Target: thioesterase superfamily protein from *Parvarchaeum acidophilus*, shown as MENMYSFAEDVKIYDTDAQGIVHYAGYYRFFTDAMQEFIRSKGYKFPIIDDKHWFVVIESNAKYIKSARLGETLTTYLTISKVSNKIIRFDFDIKRDDDIICQGYLLHICIDKNSWKSTEIPQELLDLLNK

Starting antibody Fv, VH and VL each numbered sequentially from their first residue: VH: DVQLQESGPSLVKPSQTLSLTCSVTGDSITNDDWSWIRKFPGNRLEYMGYVDDEGKTFYNPSLKSRISITRDTSKNQYYLDLNSVTTEDTATYYCANDSGEYWGQGTLVTVSA VL: DIVLTQSPATLSVTPGNSVSLSCRASQSVHIVLHWYQQKSHESPRLLIKYASILESGIPSRFSGSGSGTDFTLSINSVETEDFGMYFCQQSYNDLSTFGGGTKLEIK

A model of the two together, with the target as the first chain:
């Protein structure tokens, strides 16, 4: 996929352990922030996409490659792929400059927010994600 | 309480179109995705396709040239049309919501000369 | 197409004993795998969704586990009403597919 979004942000004190090193859960904040800002940049309110559709995470994964410290700036690169008509995947690379710090993904299923049953991803959203 | 019921002919001649109706009660068909599944002799299940909450369809590629799934929201029904049937299309046909919580009782359709 | 291989094809059990049924996918479906029961002359009945989530109204003796390519349906203390066919289904890809089934029968 040629459409790569990136979002830079500083490591915050609440991302880190007592020694100022990002703990494993802190990297999920970087994933989520990048994903949320991308979705909002396309005109949607995360996690409620419209009056009917909601995305729910059904699997997450992270691989911790190098440590990061309080006050460092990390850039999260994300790519988005359609797995099926009902399932979308966000892939993330967190980098400090050219160094890969953490890699991971979030796998989402589209649900009807009223019935909580799986449903097809709105075509309008799929069209916007490909732009 | 959502309920589904299949209706249509039990016998269809080769080369004709198999047409089935699924009647849904207890919820609007605009609130879910609705599928057709068939069970062949020998207990093999095959997913045929669905119509979504907005009327868009997905078809099993092996059936794509022959299948049509449509709906009528005013009657709260959706339909299966399978063209140019052969004896290999003999199966029990089920309608179901696509997530699998609700199924019709199934209708056996025999394709025979 | 994602092929689901169920084993064993037939499983004979005395009521009261516990059993495990296997479903193996030809490629990863993550947790997007569901289990159904089908008794003679009945429609399929959803038991487990998303590998491990018990459907409402299903007895707690049923449980599911696994992710990726290897999945298990477990029945603790089989009851006489549990005999019948069991199918796994993946809905990870657009084309949903079913396993060939396991017949659970009285020993």
């Amino acid at each position: 996929m040629e459409n790569m979004y990136s979002f830079a942000e500083d490591v915050k004190i609440y991302d880190t352990d007592a020694q100022g090193i990002v703990h494993y859960a802190g990297y999920y904040r970087f994933f989520t922030d990048a994903m949320q800002e991308f979705i909002r940049s396309k005109g949607y309110k995360f996690p409620i996409i419209d009056d009917k559709h909601w995305f729910v995470v059904i699997e997450s994964n992270a691989k911790y490659i190098k440590s990061a410290r309080l006050g460092e700036t990390l850039t999260t690169y994300l790519t988005i792929s359609k797995v099926s008509n009902k399932i979308i995947r966000f892939d993330f690379d967190i980098k400090r400059d050219d160094d890969i710090i953490c890699q991971g993904y979030l796998l989402h299923i589209c649900i009807d927010k009223n019935s909580w049953k799986s449903t097809e991803i709105p075509q309008e959203l799929l069209d916007l994600l490909n732009k | 309480d959502v309920q589904l019921q299949e209706s249509g002919p039990s016998l269809v001649k080769p080369s004709q179109t198999l047409s089935l109706t699924c009647s849904v009660t207890g919820d609007s068909i605009t609130n879910d995705d609705w599928s057709w599944i068939r069970k062949f002799p020998g207990n093999r299940l095959e997913y045929m396709g669905y119509v979504d909450d907005e009327g868009k369809t997905f078809y099993n590629p092996s059936l794509k040239s022959r299948i049509s799934i449509t709906r009528d929201t005013s009657k709260n029904q959706y339909y299966l049309d399978l063209n140019s049937v052969t004896t290999e299309d003999t199966a029990t046909y089920y309608c179901a919501n696509d997530s699998g919580e609700y199924w019709g009782q199934g209708t056996l359709v025999t394709v025979s000369a | 197409d994602i092929v689901l291989t169920q084993s064993p094809a037939t499983l004979s059990v005395t009521p009261g004993n516990s059993v495990s049924l296997s479903c193996r996918a030809s490629q990863s479906v993550h947790i997007v795998l569901h289990w159904y029961q089908q008794k003679s002359h009945e429609s399929p009945r959803l038991l487990i969704k998303y590998a491990s989530i018990l459907e409402s109204g299903i007895p707690s003796r049923f449980s599911g586990s696994g992710s990726g390519t290897d999945f298990t349906l477990s029945i603790n203390s089989v009851e006489t009403e549990d005999f019948g066919m069991y199918f796994c289904q993946q809905s990870y890809n657009d084309l949903s597919t079913f396993g060939g089934g396991t017949k659970l029968e009285i020993k």

No binding has been measured for anything shown here; the structures and the effects on binding are all computed.

## Variant 1: VH N31K/F58Y

We start with two edits on VH. Asn31, in CDR-H1, only brushes the target's Asp112 and Ser115. Phe58, in CDR-H2, sits just as loosely beside the target's Asn85. What would you expect from a lysine and a tyrosine here?

The variant is predicted to bind worse, so the starting design remains the incumbent. The model gives no reliable placement for the new side chains. Neither old residue does much at the interface, so the contacts leave this result unexplained.

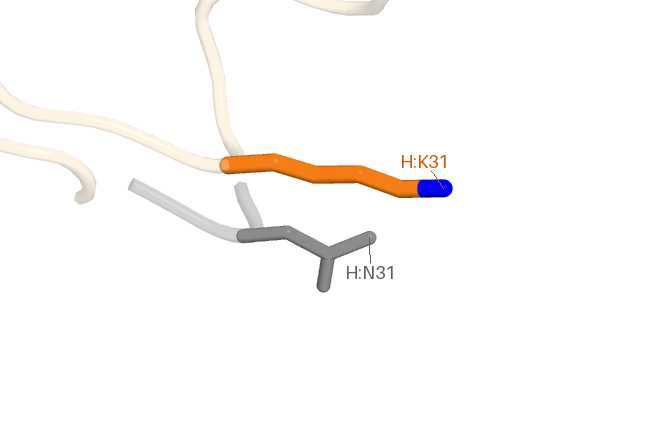
VH N31K, with the old side chain in gray and the new one in orange; no target residue (these would be blue) is close enough to be drawn. In every panel, a dashed line is a polar contact in that particular model; a bond that most other predictions lack is treated as absent in the text.

## Variant 2: VH T30I/E101R with VL I31F

Now three edits. VH Thr30 (CDR-H1) lies at the fringe of contact with the target's Lys52, and VH Glu101 (CDR-H3) at the fringe with Lys117. VL Ile31 (CDR-L1) rests against the target's Ile58.

Predicted affinity is much lower, and the incumbent stands. The modelled complex is too uncertain to read new contacts from. E101R does place a positive charge near Lys117, which may repel it, but the three edits can't be separated.

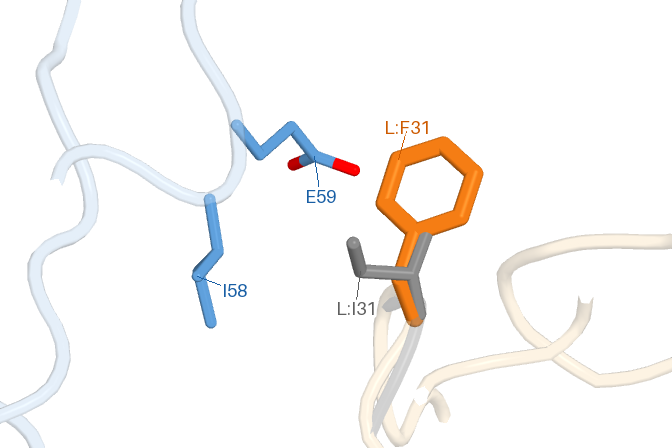
VL I31F, laid onto the earlier design's pose, near the target's Ile58 and Glu59.

## Variant 3: VH D33E/D53Y with VL Y92N

These positions are busier. VH Asp33 (CDR-H1) forms a salt bridge with the target's Lys86, packs against Thr119, and hydrogen-bonds to Thr119 and to the backbone of Glu120. VH Asp53 (CDR-H2) pairs with Lys52, though it also sits near the like-charged Asp112. VL Tyr92 (CDR-L3) packs on Val83 and Leu107, and its backbone hydrogen-bonds to Ser84.

The variant comes out far behind in the prediction, and the incumbent is kept. Again there is no dependable pose. D53Y removes Lys52's charge partner and Y92N removes an aromatic ring; either could hurt, and the data don't say which does.

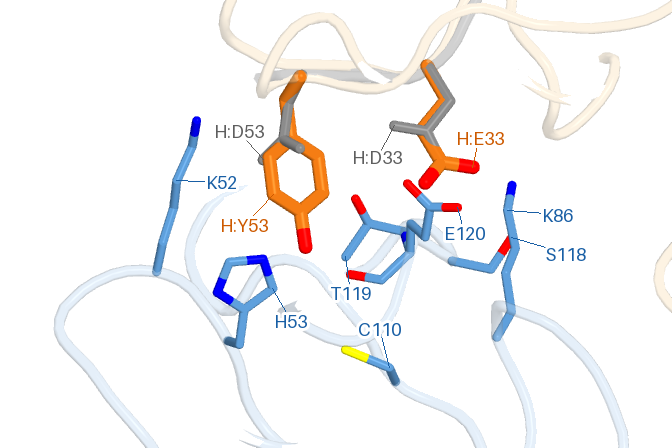
VH D33E and D53Y, laid onto the earlier design's pose, near the target's Lys52, His53, Lys86, Cys110, Ser118, Thr119 and Glu120.

## Variant 4: VH S99D

A single edit this time, in CDR-H3. Ser99 makes only loose contact with the target's Lys117 and Ser118. The edit gives it a negative charge.

Predicted binding is improved, and this variant becomes the incumbent. Asp99 hydrogen-bonds to both the side chain and the backbone of Ser118. VH Asp33 gives up its contacts with Thr119 and Glu120 but keeps its salt bridge to Lys86. An acidic side chain probably suits a surface this rich in lysine.

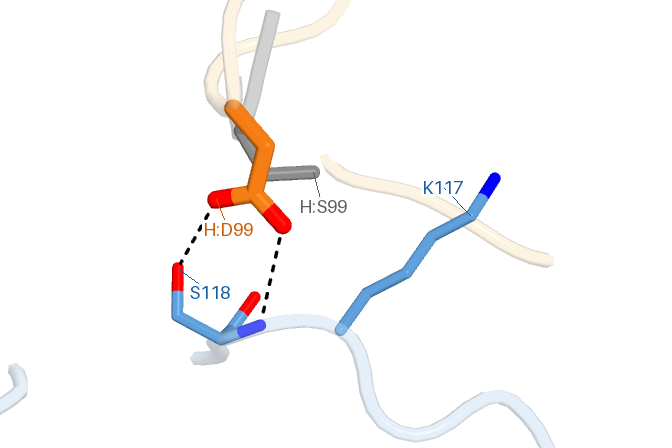
VH S99D beside the target's Lys117 and Ser118.

## Variant 5: VL Y92V

Back to VL Tyr92, now edited alone. It still packs on the target's Val83 and Leu107, with its backbone hydrogen-bonded to Ser84. Valine keeps the site hydrophobic but is smaller and has no ring.

The edit is predicted to diminish binding severely, so S99D stays the incumbent. No trustworthy set of new contacts emerges. With nothing else changed, the loss belongs to this position, and the likely reason is the missing aromatic bulk.

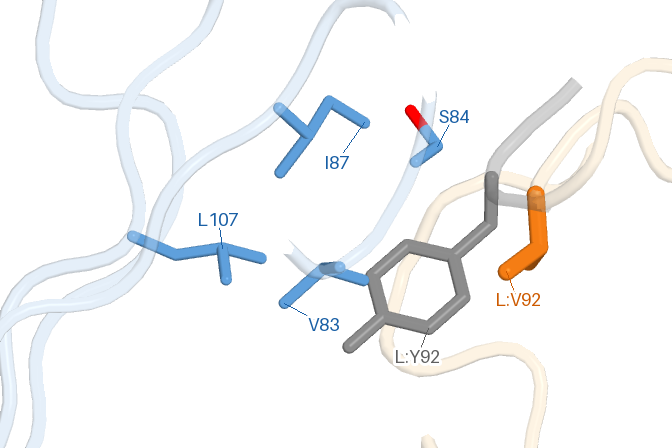
VL Y92V near the target's Val83, Ser84, Ile87 and Leu107.

## Variant 6: VH D52S/K56R with VL H30Y

Three edits again. VH Asp52 (CDR-H2) sits close to the target's Glu120, negative facing negative. VH Lys56, also in CDR-H2, is only loosely near Glu120 and Gln123. VL His30 (CDR-L1) hydrogen-bonds to Glu59 and packs on Glu59, Tyr105 and Leu107.

The variant comes out ahead in the prediction and takes over as incumbent. Ser52 packs on Glu120, while Arg56 packs on it and forms a salt bridge. VL Tyr30 keeps Tyr105 and Leu107 and adds packing and a hydrogen bond with Arg89. VL Tyr92 now hydrogen-bonds to Arg89 too, though it lets go of Leu107. Less negative charge facing Glu120 plausibly helps, but the gain belongs to the trio.

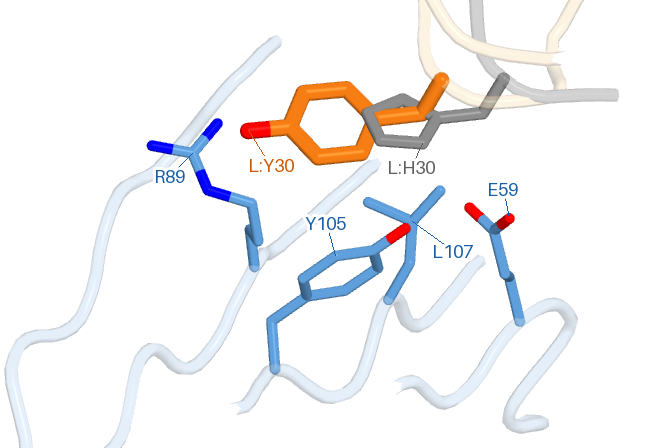
VL H30Y near the target's Glu59, Arg89, Tyr105 and Leu107.

## Variant 7: VL Y92W

If an aromatic ring matters at VL 92, would a larger one do? In the incumbent, Tyr92 packs on the target's Val83 and hydrogen-bonds to Arg89.

Tryptophan is predicted to bind worse, and the incumbent holds. Trp92 actually covers more: Val83, Ile87 and Leu107, plus a backbone hydrogen bond to Ser84. What disappears is the bond to Arg89, and VL Tyr30 stops packing on Arg89 as well. The extra hydrophobic contact probably doesn't repay that loss.

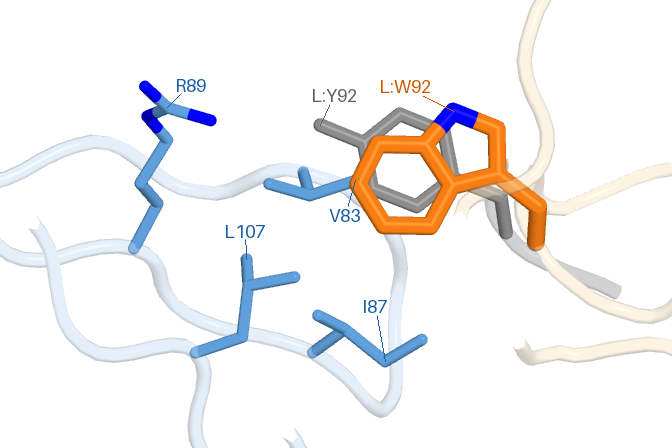
VL Y92W near the target's Val83, Ile87, Arg89 and Leu107.

## Variant 8: VH D99N

Here is a neat test of charge. VH Asp99 hydrogen-bonds to the side chain and backbone of the target's Ser118. Asparagine is nearly the same size, but neutral.

Predicted affinity is lower, so Asp99 stays in the incumbent. Yet Asn99 keeps both hydrogen bonds to Ser118. Those bonds alone therefore don't account for aspartate's advantage; its negative charge near the target's lysines is the likelier explanation.

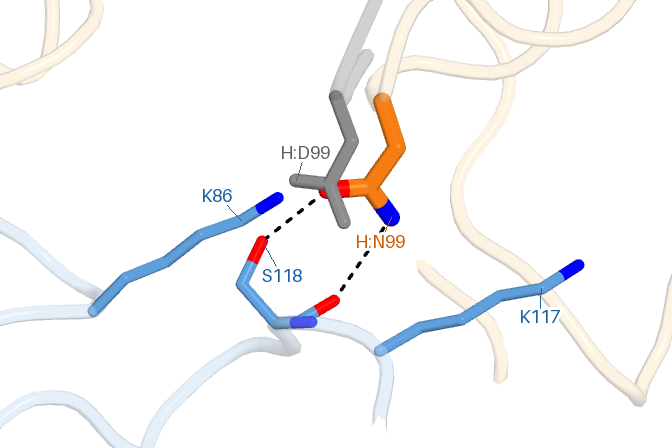
VH D99N near the target's Lys86, Lys117 and Ser118.

## Variant 9: VH T30Y

VH Thr30 has only marginal contact with the target's Lys52. Does a large aromatic side chain find something more to hold?

Predicted binding is essentially unchanged, and the incumbent is retained. Tyr30 settles into no lasting contact with the target. This seems to be a peripheral spot where added size finds nothing to pack against.

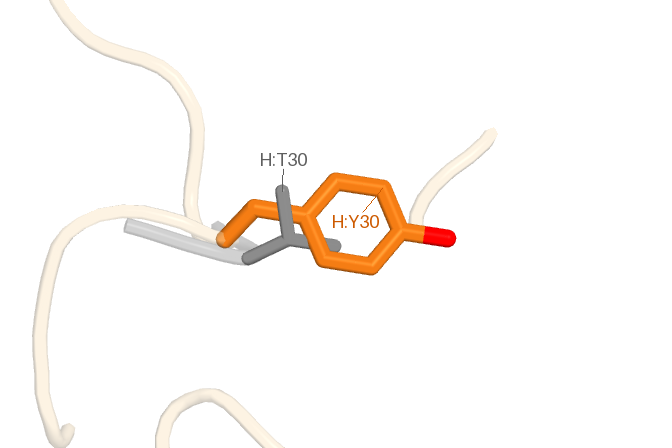
VH T30Y, with no target residue close enough to be drawn.

## Variant 10: VH S52N/R56K/E101D

All three edits are conservative. In the incumbent, VH Ser52 packs on the target's Glu120, Arg56 packs on Glu120 and forms a salt bridge with it, and Glu101 forms a salt bridge with Lys117.

Even so, the variant is predicted to bind worse, and the incumbent survives. Asn52 gains a hydrogen bond to Glu120 and still packs there. Lys56, however, only grazes Glu120 and Gln123, and the shorter Asp101 makes no stable contact. Two lost salt bridges may outweigh one new hydrogen bond, although the edits aren't tested apart.

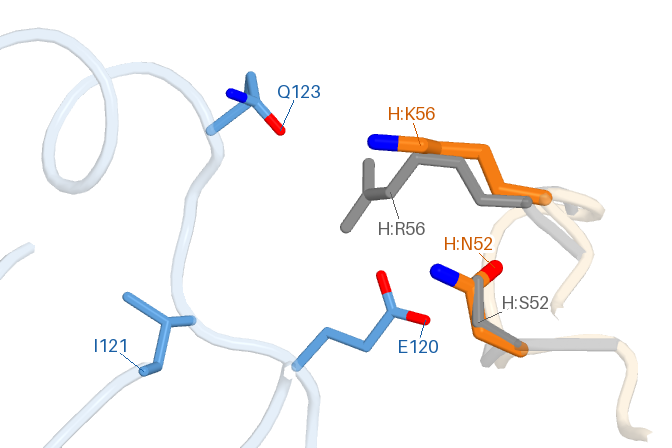
VH S52N and R56K near the target's Glu120, Ile121 and Gln123.

## Variant 11: VH D33P/D53P with VL Y92R

Three familiar positions return. VH Asp33 pairs with the target's Lys86, and VH Asp53 pairs with Lys52 while sitting near Asp112. VL Tyr92 packs on Val83 and hydrogen-bonds to Arg89.

Predicted binding is sharply reduced, leaving the incumbent in place. The model can't settle on a believable complex. Two prolines remove acidic partners from lysines, and Y92R brings a positive charge towards Arg89; any of these could contribute.

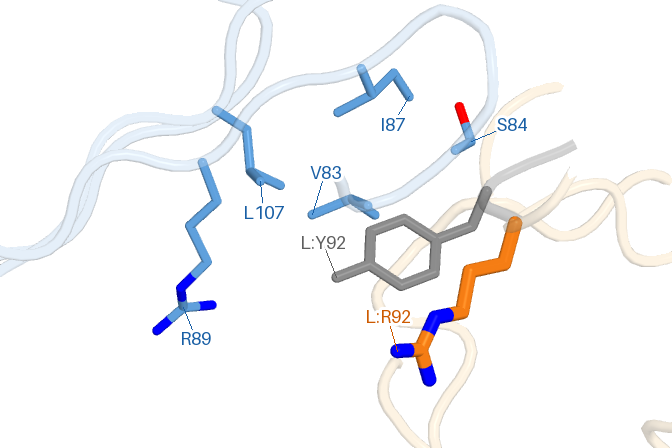
VL Y92R near the target's Val83, Ser84, Ile87, Arg89 and Leu107.

## Variant 12: VH Y50A/S52R with VL Y50S

There is a Tyr50 on each chain, and both change here. VH Tyr50 (CDR-H2) hydrogen-bonds to the target's Asn85 and Glu120 and packs on Glu120. VL Tyr50 (CDR-L2) packs on Ile58 and Ile109. VH Ser52 packs on Glu120.

The variant falls far behind in the prediction, and the incumbent continues. Its pose is too doubtful to interpret. Losing two large aromatic side chains is a plausible cause, but S52R changes at the same time, so no single edit can be blamed.

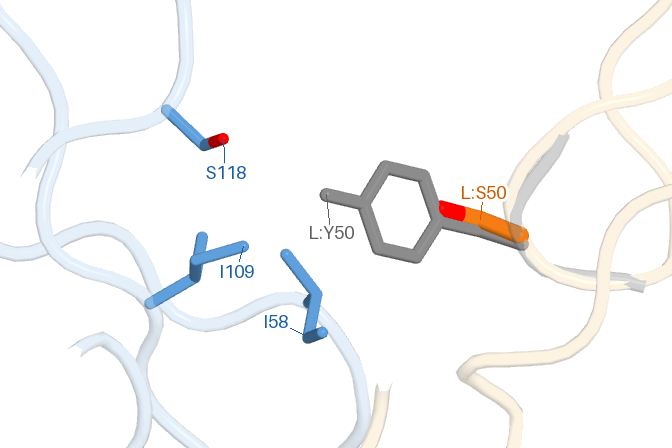
VL Y50S, laid onto the earlier design's pose, near the target's Ile58, Ile109 and Ser118.

## Variant 13: VH Y102D

VH Tyr102, in CDR-H3, lies loosely near the target's Lys117. Aspartate offers a charge opposite to the lysine's.

Predicted binding is unchanged, to within a hair, and the incumbent remains. Asp102 forms no durable contact, with Lys117 or anything else on the target. An opposite charge probably helps little when it makes no actual contact.

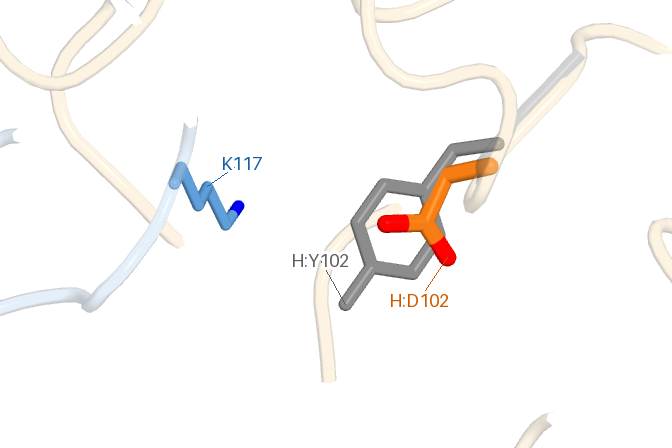
VH Y102D near the target's Lys117.

## Variant 14: VL Y30Q/V32M

Both edits fall in CDR-L1. VL Tyr30 hydrogen-bonds to the target's Arg89 and packs on Arg89, Tyr105 and Leu107. VL Val32 packs on Ile87.

Predicted affinity is lower, and the incumbent stays put. Gln30 reaches the same neighborhood but holds it only weakly. Met32 does well by comparison, packing on both Ile58 and Ile87. VL Tyr92 also loses its hydrogen bond to Arg89. The lost aromatic ring at 30 is the likelier problem, though the pair is never split.

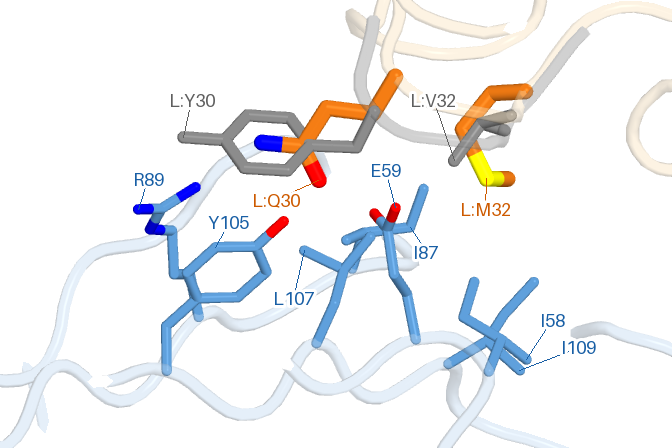
VL Y30Q and V32M near the target's Ile58, Glu59, Ile87, Arg89, Tyr105, Leu107 and Ile109.

## Variant 15: VH D98I

VH Asp98, in CDR-H3, forms a salt bridge with the target's Lys86. Isoleucine takes away the charge and offers a greasy surface instead.

The edit is predicted to diminish binding, so the incumbent keeps Asp98. Ile98 does pack on Lys86, but without a salt bridge. On VL, Tyr92 shifts its packing from Val83 to Lys82. Hydrophobic contact seems a poor substitute for an opposite charge beside this lysine.

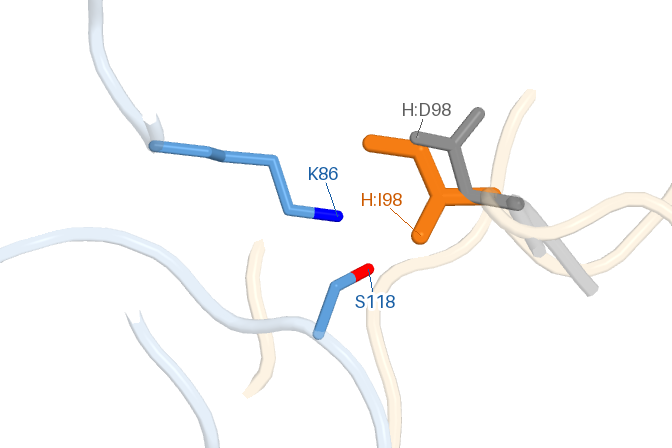
VH D98I near the target's Lys86 and Ser118.

## Variant 16: VH D33L with VL D94N

Two aspartates go, one on each chain. VH Asp33 holds a salt bridge with the target's Lys86. VL Asp94 (CDR-L3) packs on Ser84 and Asn85 and hydrogen-bonds to both the side chain and backbone of Asn85.

The variant is predicted to bind better and becomes the new incumbent. Leu33 packs on Thr119, and Asn94 keeps every contact Asp94 had. Elsewhere on VH, Asp99 now pairs with Lys86 and Glu54 with Lys52. Asp99 may be covering for the charge lost at 33; how the gain divides between the two edits is unknown.

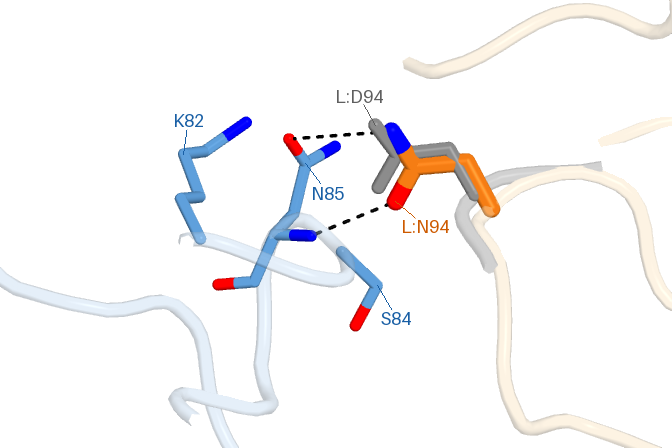
VL D94N near the target's Lys82, Ser84 and Asn85.

## What this target wants

This last variant is the overall best, and it is predicted to bind far better than the starting design: VH: DVQLQESGPSLVKPSQTLSLTCSVTGDSITNDLWSWIRKFPGNRLEYMGYVSDEGRTFYNPSLKSRISITRDTSKNQYYLDLNSVTTEDTATYYCANDDGEYWGQGTLVTVSA VL: DIVLTQSPATLSVTPGNSVSLSCRASQSVYIVLHWYQQKSHESPRLLIKYASILESGIPSRFSGSGSGTDFTLSINSVETEDFGMYFCQQSYNNLSTFGGGTKLEIK

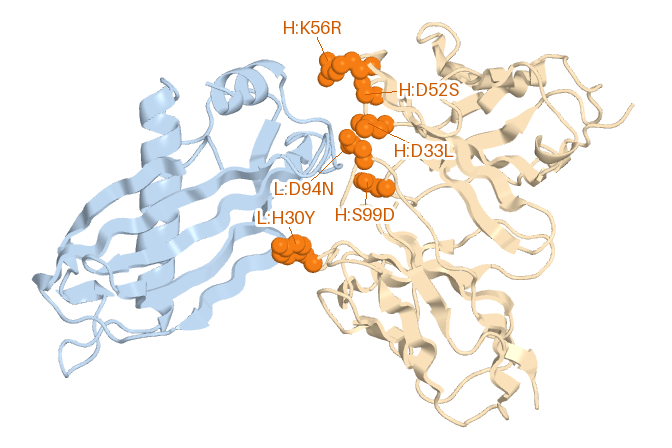
The whole final complex, with the target in pale blue, the binder in pale orange, and the side chains that differ from the start as orange spheres.

The predictions favor acidic side chains in CDR-H3, facing the target's lysines. Asp98 and Asp99 have the clearest support, because single edits that neutralize either one reduce predicted binding. Asp53 and Glu101 fit the same pattern, though only from combined edits. VH 33 need not be acidic: leucine appears in the best design, where Asp99 meets Lys86.

Around Glu120 the needs reverse. The predictions favor arginine at VH 56 and a small, uncharged serine at 52, again judged from combinations.

On VL, tyrosine at 92 is the firmest lesson: valine and tryptophan each do worse alone. The site appears to want both a ring and a hydrogen bond to Arg89. Tyrosine also looks best at VL 30, and the tyrosines at position 50 of both chains look worth keeping, with less certainty. Aliphatic residues at VL 31 and 32 suit Ile58 and Ile87, and asparagine serves well at VL 94.

What to avoid: neutralizing the CDR-H3 aspartates, bringing positive charge towards the target's lysines or Arg89, and trading tyrosine for mere hydrophobic bulk. VH 30 and 102 offer little leverage, since a single edit at each leaves predicted binding where it was.